# Fitting a minibinder to a helical PE domain

A helical protein surface that mixes hydrocarbon with charge poses a chemical problem: a binder must cover the nonpolar side chains without cutting charged groups off from water or a partner. Here the surface belongs to a PE domain-containing protein from Mycobacteriales, and the binder is a 94-residue helical miniprotein. Every structure below is predicted, and every statement about binding is inferred from those predictions rather than measured.

Target sequence: MSENQLAVDPSQLRSSAAQLDALAERLETTLSTHVPGLQVPASGIDEVSVRAADTFNSVADGFGADAGDAARELRKIAAVLRLQANSFGRAEDTNTTTFLA

Starting binder: SLPGLSPEYRERLARTLERFAEKVTSRFEAAAAGQAGDVDVRSRIRLLHAASLAEDGFVDEAREILREVREDLSPAVRHFYEFIESEVEELASQ

A model of the two together, with the target as the first chain:
Amino acid sequence: MSENQLAVDPSQLRSSAAQLDALAERLETTLSTHVPGLQVPASGIDEVSVRAADTFNSVADGFGADAGDAARELRKIAAVLRLQANSFGRAEDTNTTTFLA
Amino acid sequence: SLPGLSPEYRERLARTLERFAEKVTSRFEAAAAGQAGDVDVRSRIRLLHAASLAEDGFVDEAREILREVREDLSPAVRHFYEFIESEVEELASQ
């Protein structure tokens, strides 16, 4: 009862949900947002620079879709954790005399 | 590392991250293979792959790519390599 029950209290659920949201944001923050050098010179004037930019843009487009899909799943889990935490908090804070509604 | 996550949701999280990493790796590996005849473009693509991995928390994998690029680093890519290496290590310290 004691140790395992403490592992799922509302504050831990909210902390875990925040961590999942932060991870989702990191996945959706494109390479170009956090690493300026990842913006291969789009103003490049030679064929090597143009090919690198074209290749990176193609990967970045696919990366964005993949990151969006993954982030959406993480946010769904975070939302569930928050609903669980809110349900526990409501029961503890409000001395509710009615059943859950 | 995420307290309160049920075994079912923990498995769902793991599968989600694994699928994402596999897709990202597949895209970067294909892009690098398509540039096999242009070492400097290939190296830039691999460095972008390393930064992407580190951004997502896959630091050891990112460092392995850095080591591989370092072994065949041309002067044209050196400044970009050093920038990416610094970013990977900064992300690793977060």
């Amino acid at each position: 009862m004691s140790e395992n029950q403490l592992a799922v209290d509302p504050s831990q659920l909210r902390s875990s949900a925040a961590q999942l949201d932060a991870l989702a944001e990191r996945l959706e923050t494109t390479l170009s947002t956090h690493v300026p050098g990842l913006q291969v010179p789009a103003s490049g004037i030679d064929e090597v620079s143009v090919r690198a930019a074209d290749t990176f843009n193609s990967v970045a487009d696919g990366f964005g879709a993949d990151a969006g899909d993954a982030a959406r799943e993480l946010r769904k889990i975070a939302a569930v954790l928050r609903l669980q935490a809110n349900s526990f908090g409501r029961a503890e804070d409000t001395n509710t005399t009615t059943f859950l509604a | 590392s995420l307290p309160g996550l049920s075994p079912e949701y923990r498995e769902r999280l793991a599968r989600t991250l694994e699928r994402f990493a596999e897709k990202v790796t597949s895209r970067f590996e294909a892009a690098a293979a398509g540039q096999a005849g242009d070492v400097d473009v290939r190296s830039r693509i691999r460095l972008l792959h390393a930064a992407s991995l580190a951004e997502d928390g896959f630091v050891d994998e990112a460092r392995e790519i850095l080591r591989e690029v370092r072994e065949d680093l041309s002067p044209a890519v050196r400044h970009f390599y050093e920038f990416i290496e610094s970013e990977v290590e900064e992300l690793a310290s977060q």

Each step applies one or more swaps to the current lead, the best design so far. Target residues are labeled as such, and all others belong to the binder.

## Step 1: Gly34Glu

Gly34, in helix 1, has no consistent contact with the target. With glutamate in its place, the variant scores level with the starting design, which remains the lead. Glu34 finds no partner either, which probably explains the tie, despite added contacts at Arg27, Val41 and Arg44.

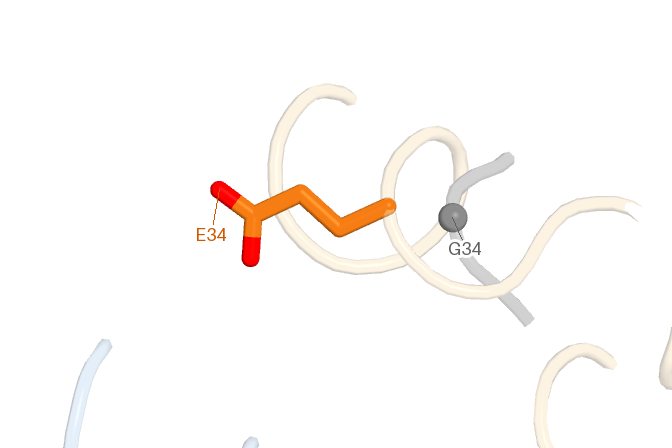
Gly34Glu, with the old side chain gray and the new one orange; target residues, blue in close-ups, are too distant to appear here. The close-ups each come from a single predicted structure, whose polar contacts are dashed; a bond that most other predictions lack is treated as absent in the text.

## Step 2: Val41Pro

Val41, in helix 2, rests against target Val48 and Ala52. Proline is strongly disfavored by the calculation, and the binder can no longer be placed reliably. Proline lacks a backbone amide hydrogen and restricts the chain, so it may distort the helix where it meets the target.

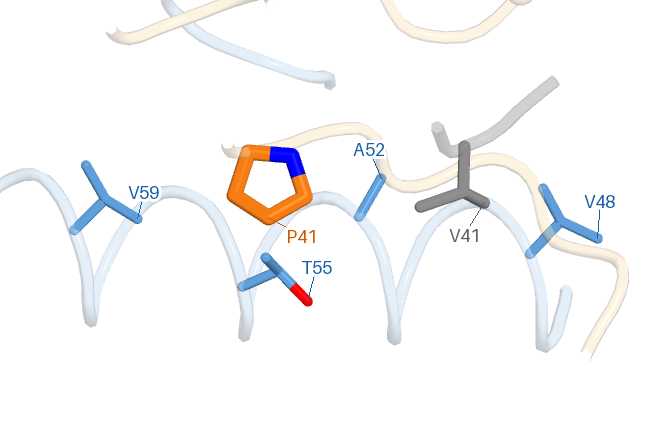
Val41Pro, overlaid on the lead's pose, with target Val48, Ala52, Thr55 and Val59.

## Step 3: Tyr9Gln and Gly34Glu

In helix 1, Tyr9 lies against target Ile77 and Val80, while Gly34 has no steady partner. The double variant is predicted to bind more tightly and becomes the current lead.

Gln9 only grazes target Ile77, Val80, Leu81 and Gln84, and Glu34 stays out of contact. Because Gly34Glu alone made no difference, the gain probably comes from Gln9, by itself or in combination. A flexible amide may suit this partly polar patch better than a bulky ring, although no new interaction accounts for the result.

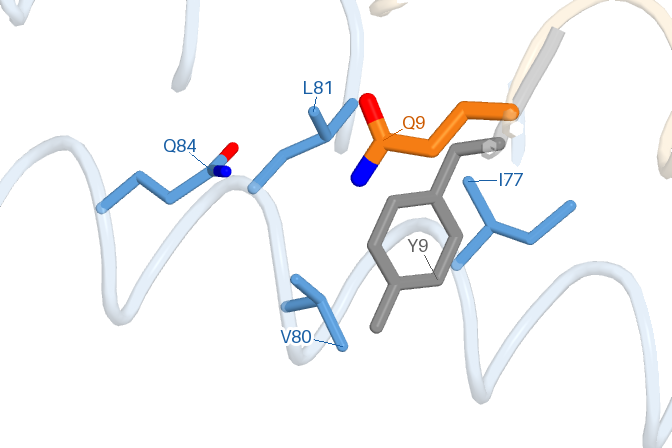
Tyr9Gln beside target Ile77, Val80, Leu81 and Gln84.

## Step 4: Ala31Ser and Arg44Leu

Ala31 in helix 1 brushes target Thr55 and Val59, and Arg44 in helix 2 leans on target Ala52. This pair scores far below the current lead and yields no dependable binding geometry. A hydroxyl near the target's valine could be costly, as could the loss of arginine's reach and charge, but the two effects cannot be separated.

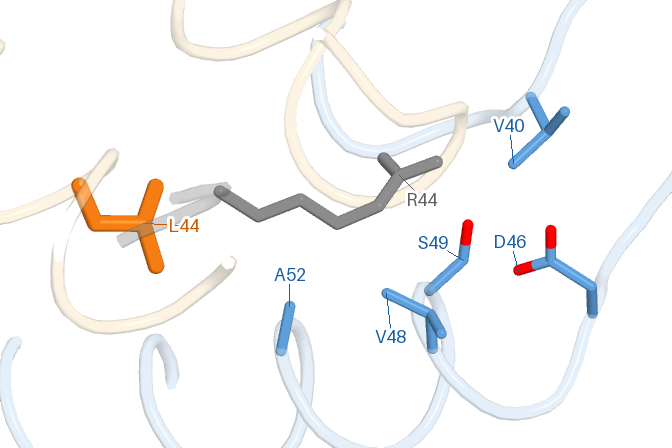
Arg44Leu, overlaid on the lead's pose, with target Val40, Asp46, Val48, Ser49 and Ala52.

## Step 5: Leu13Tyr and Phe28Gly

Both positions lie in helix 1, where Leu13 meets target Leu20 and Phe28 meets target Phe56 and Val59. The variant is predicted to bind far more weakly, and its placement is uncertain. Tyrosine may crowd a space suited to leucine, while glycine removes a nonpolar ring and tends to loosen helices. Either change could be responsible.

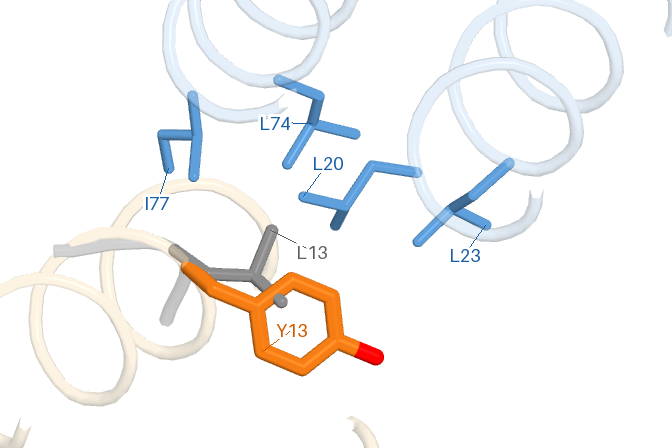
Leu13Tyr among target Leu20, Leu23, Leu74 and Ile77.

## Step 6: Arg27Ile and Arg44Phe

Arg27, in helix 1, forms a salt bridge with target Asp66 and a hydrogen bond to the backbone of target Gly62. Arg44 touches target Ala52. The calculation heavily disfavors the two swaps together and gives no trustworthy complex. Isoleucine cannot reproduce either polar bond of Arg27, which is a plausible cause, but the ring at position 44 may also contribute.

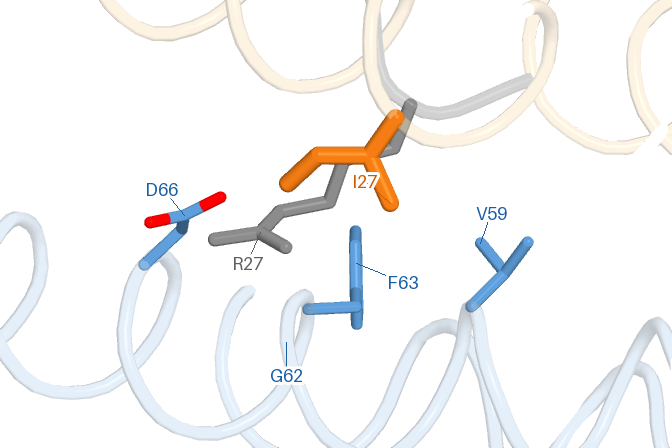
Arg27Ile, overlaid on the lead's pose, with target Val59, Gly62, Phe63 and Asp66.

## Step 7: Phe28His

The ring of Phe28 sits against target Phe56 and Val59. Histidine here, with no other change, scores far below the current lead and leaves the binding mode unresolved. Although also aromatic, histidine is smaller and carries two ring nitrogens that seek hydrogen bonds. This patch therefore appears to need a nonpolar partner, and aromaticity alone is not enough.

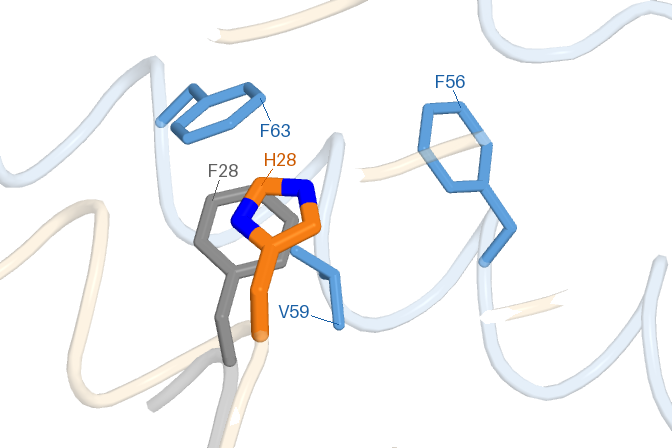
Phe28His with target Phe56, Val59 and Phe63.

## Step 8: Phe20Asp and Asp40Asn

Phe20, in helix 1, nestles among target Leu27, Phe63, Asp66, Ala67 and Ala70. Asp40, in helix 2, touches target Val48. Weaker binding is predicted for the pair, so the lead stands.

Asn40 keeps its contact, whereas Asp20 reaches only target Ala70. Position 20 is thus the likelier cause, since a broad nonpolar contact gives way to a negative charge near target Asp66, but neither swap is tested alone.

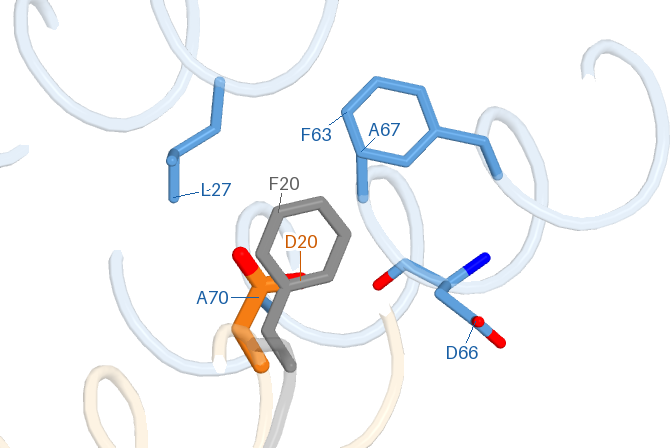
Phe20Asp among target Leu27, Phe63, Asp66, Ala67 and Ala70.

## Step 9: Ser52Val

Ser52, in helix 2, makes only glancing contact with target Leu31. Valine is favored by the calculation and joins Gln9 and Glu34 in the current lead.

Val52 reaches target Phe63, and nearby contacts adjust: Arg44 and Ile45 now meet target Phe56, while Leu48 moves from that ring to target Leu31. The likely benefit is that a branched hydrocarbon fills a nonpolar space better than a small hydroxyl group does.

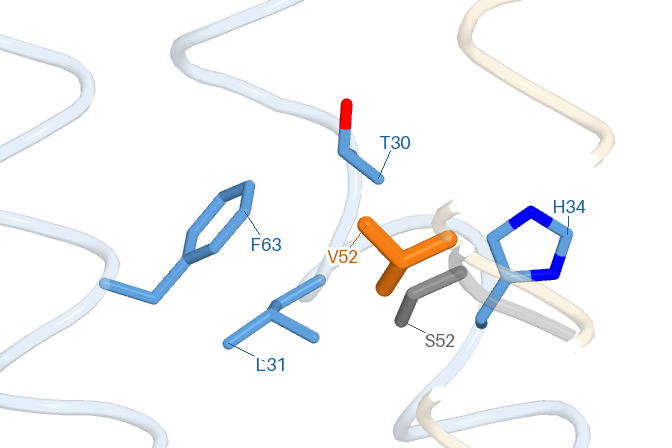
Ser52Val with target Thr30, Leu31, His34 and Phe63.

## Step 10: Lys23Arg

Lys23, in helix 1, lies alongside target Asp66. Arginine scores about the same and is not adopted. It keeps that contact and adds a salt bridge to target Asp69. Ion pairs must compete with hydration, which may be why the extra bridge brings no clear advantage.

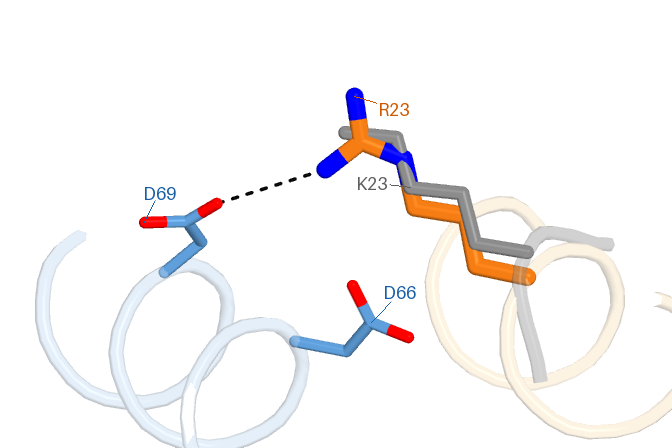
Lys23Arg beside target Asp66 and Asp69.

## Step 11: Leu2Asn and Arg44Trp

Leu2, in the N-terminal loop, touches target Ser16, Gln19 and Leu20. In the current lead, Arg44 contacts target Val48 and Phe56 and hydrogen bonds to target Ser49 and the backbone of target Leu38. The variant is predicted to bind much more weakly, with no well-defined position on the target. A rigid indole is unlikely to replace arginine's set of hydrogen bonds, though this step cannot exclude an effect of Asn2.

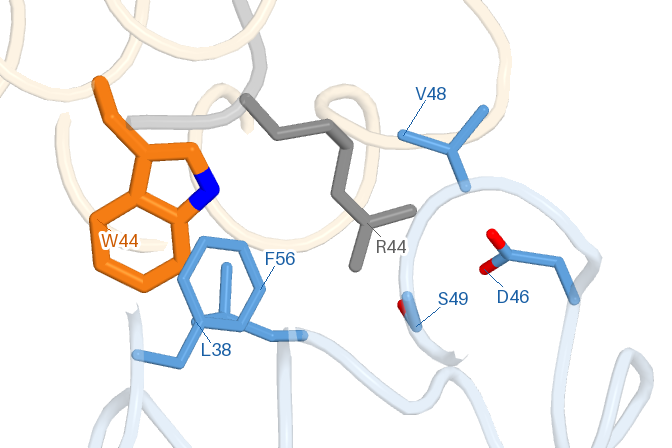
Arg44Trp, overlaid on the lead's pose, with target Leu38, Asp46, Val48, Ser49 and Phe56.

## Step 12: Asp56Glu

Asp56, in helix 2, just reaches target Leu27. The calculation has no clear preference between the two acids, and the lead is unchanged. Glu56 makes no lasting contact, and Leu48 loses touch with target Leu38. Lengthening the side chain preserves its charge, so the local chemistry presumably changes little.

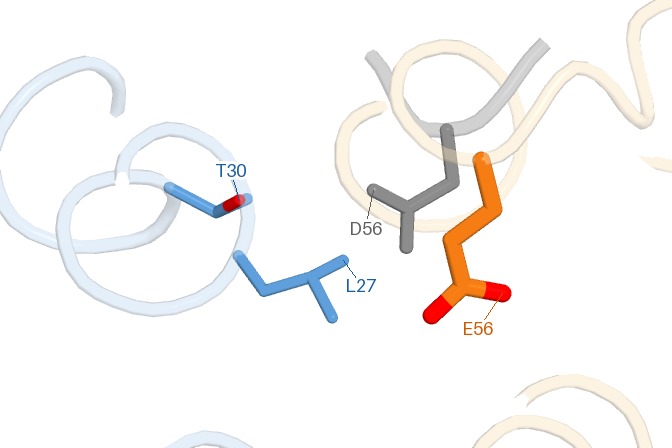
Asp56Glu near target Leu27 and Thr30.

## Step 13: Leu13Gln and Asp38Pro

Leu13 contacts target Leu20, and Asp38, in the loop before helix 2, forms a salt bridge with target Arg51. Together the swaps score far below the current lead.

The binder shifts on the target. Gln13 still meets target Leu20, but the salt bridge is gone and Leu48 parts from target Leu31. An amide among nonpolar residues, a lost ion pair and a stiffer loop could each contribute.

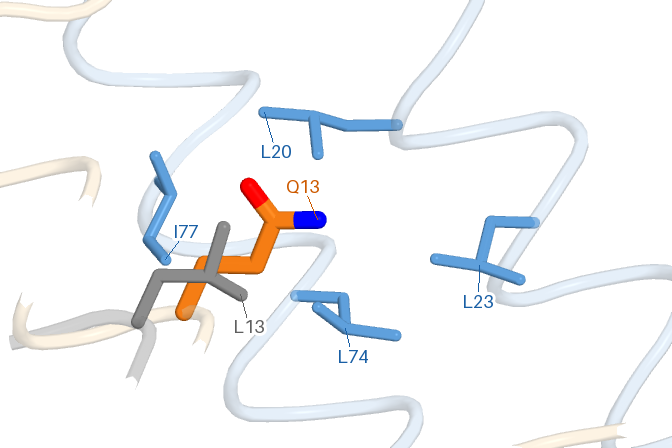
Leu13Gln among target Leu20, Leu23, Leu74 and Ile77.

## Step 14: Asp56Ala

The acidic Asp56 has only a faint contact with target Leu27. With alanine there, the design is predicted to bind more tightly, and it becomes the current lead.

Ala56 touches that leucine just as lightly. Elsewhere, Leu17 gains contact with target Leu74 and Leu48 with target Phe56, while Glu55 loses a backbone hydrogen bond with target Arg26. Since glutamate made no difference, the benefit may come from removing a charge beside a nonpolar surface, perhaps helped by alanine's preference for helices.

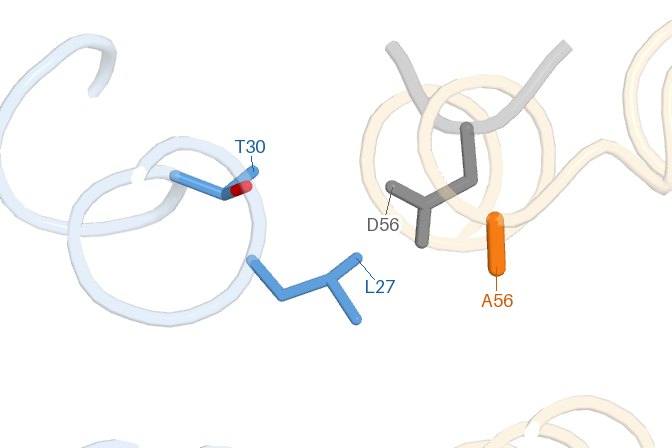
Asp56Ala near target Leu27 and Thr30.

## Step 15: Leu2Ser

Leu2 lies across target Ser16, Gln19 and Leu20. Serine leaves predicted binding essentially unchanged, so leucine stays. Ser2 gives up target Leu20, keeps target Ser16 and hydrogen bonds to target Gln19, apparently an even trade. This tolerance points toward Arg44Trp as the problem in step 11, although serine is not asparagine.

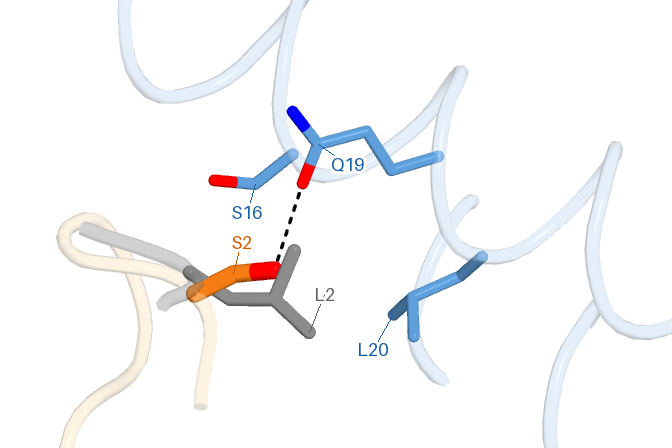
Leu2Ser with target Ser16, Gln19 and Leu20.

## Step 16: Phe83Glu

Phe83, in helix 4, rests on target His34. Glutamate is neither favored nor disfavored, and it is not carried forward. Glu83 only skims the histidine, and Arg44 loses its hydrogen bond to target Ser49. Phe80, however, gains contact with target His34, which may compensate for the missing ring.

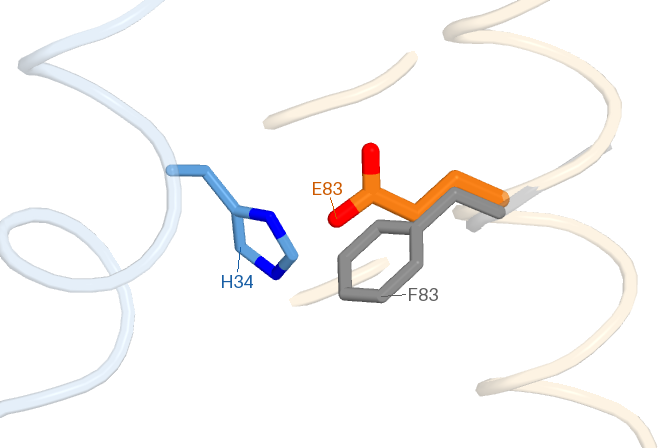
Phe83Glu beside target His34.

## Step 17: Gly4Ile

Gly4, in the N-terminal loop, lightly touches target Leu13 and Leu81. The isoleucine variant scores on a par with the current lead, which is retained. Ile4 takes over from Pro3 in making a backbone hydrogen bond with target Ser16, and Pro3 moves from target Gln12 to target Ser16 and Gln19. The loop seems to exchange one set of contacts for a comparable one.

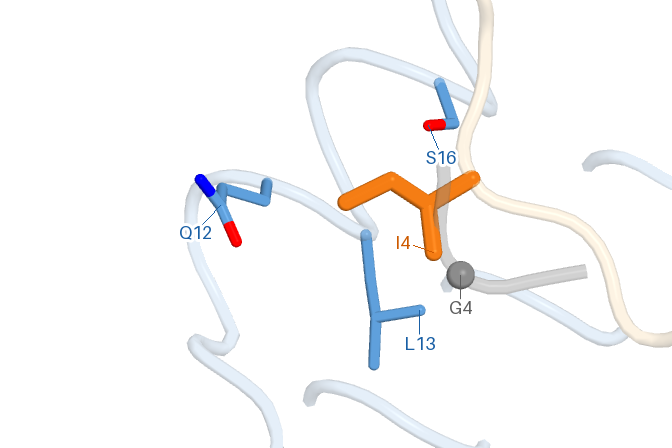
Gly4Ile with target Gln12, Leu13 and Ser16.

## Step 18: Val41Leu

In the current lead, Val41 touches target Ala52. Leucine is predicted to bind about equally well and is not kept. It preserves that contact, although Arg44 loses its salt bridge to target Asp46 and its hydrogen bond to target Ser49. Tolerance of a larger side chain supports the inference that proline's difficulty here lies in the backbone.

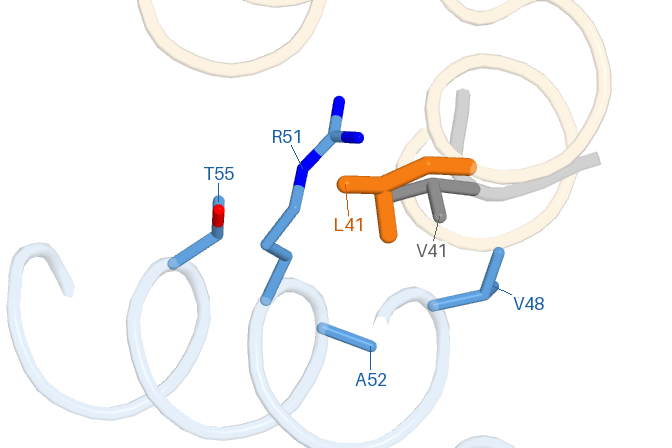
Val41Leu with target Val48, Arg51, Ala52 and Thr55.

## The design with Tyr9Gln, Gly34Glu, Ser52Val and Asp56Ala

The lead from step 14 is the best of the series. It scores far above the starting design, and its interface is predicted with confidence.

Final binder: SLPGLSPEQRERLARTLERFAEKVTSRFEAAAAEQAGDVDVRSRIRLLHAAVLAEAGFVDEAREILREVREDLSPAVRHFYEFIESEVEELASQ

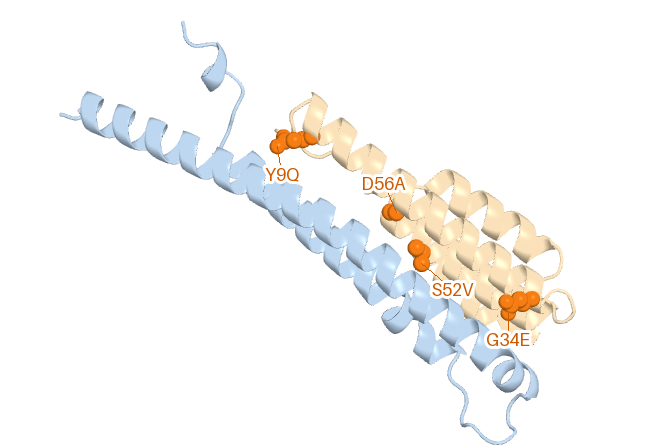
The final complex, with the target pale blue, the binder pale orange and side chains that differ from the start shown as orange spheres.

## What this target wants from a binder

The predictions favor a nonpolar face built from two helices. Helix 1 presents Leu13 and Leu17 to target Leu20, Leu23 and Leu74, then Phe20 and Val24 to target Phe63, and Phe28 to target Val59. Helix 2 adds Ile45, Leu48 and Val52, which together cover target Leu31, Leu38, Phe56 and Phe63. Single swaps support phenylalanine over histidine at position 28, valine over serine at 52 and alanine over an acid at 56. Less directly, the results favor glutamine over tyrosine at 9.

Around this face, the favored design pairs its charges: Arg12 with target Glu73, Arg27 with target Asp66, Asp38 with target Arg51, Arg44 with target Asp46 and Glu55 with target Arg26. Every variant that replaces Leu13, Phe20, Arg27, Asp38 or Arg44 scores lower, so these residues are prudent to keep, although each was changed only alongside another. Positions 2, 4, 23 and 83 accept the single swaps tried, with no predicted gain.

The calculations argue against proline at position 41, where either valine or leucine serves, and they suggest avoiding polar groups within the nonpolar face and hydrophobic replacements for the arginines at 27 and 44.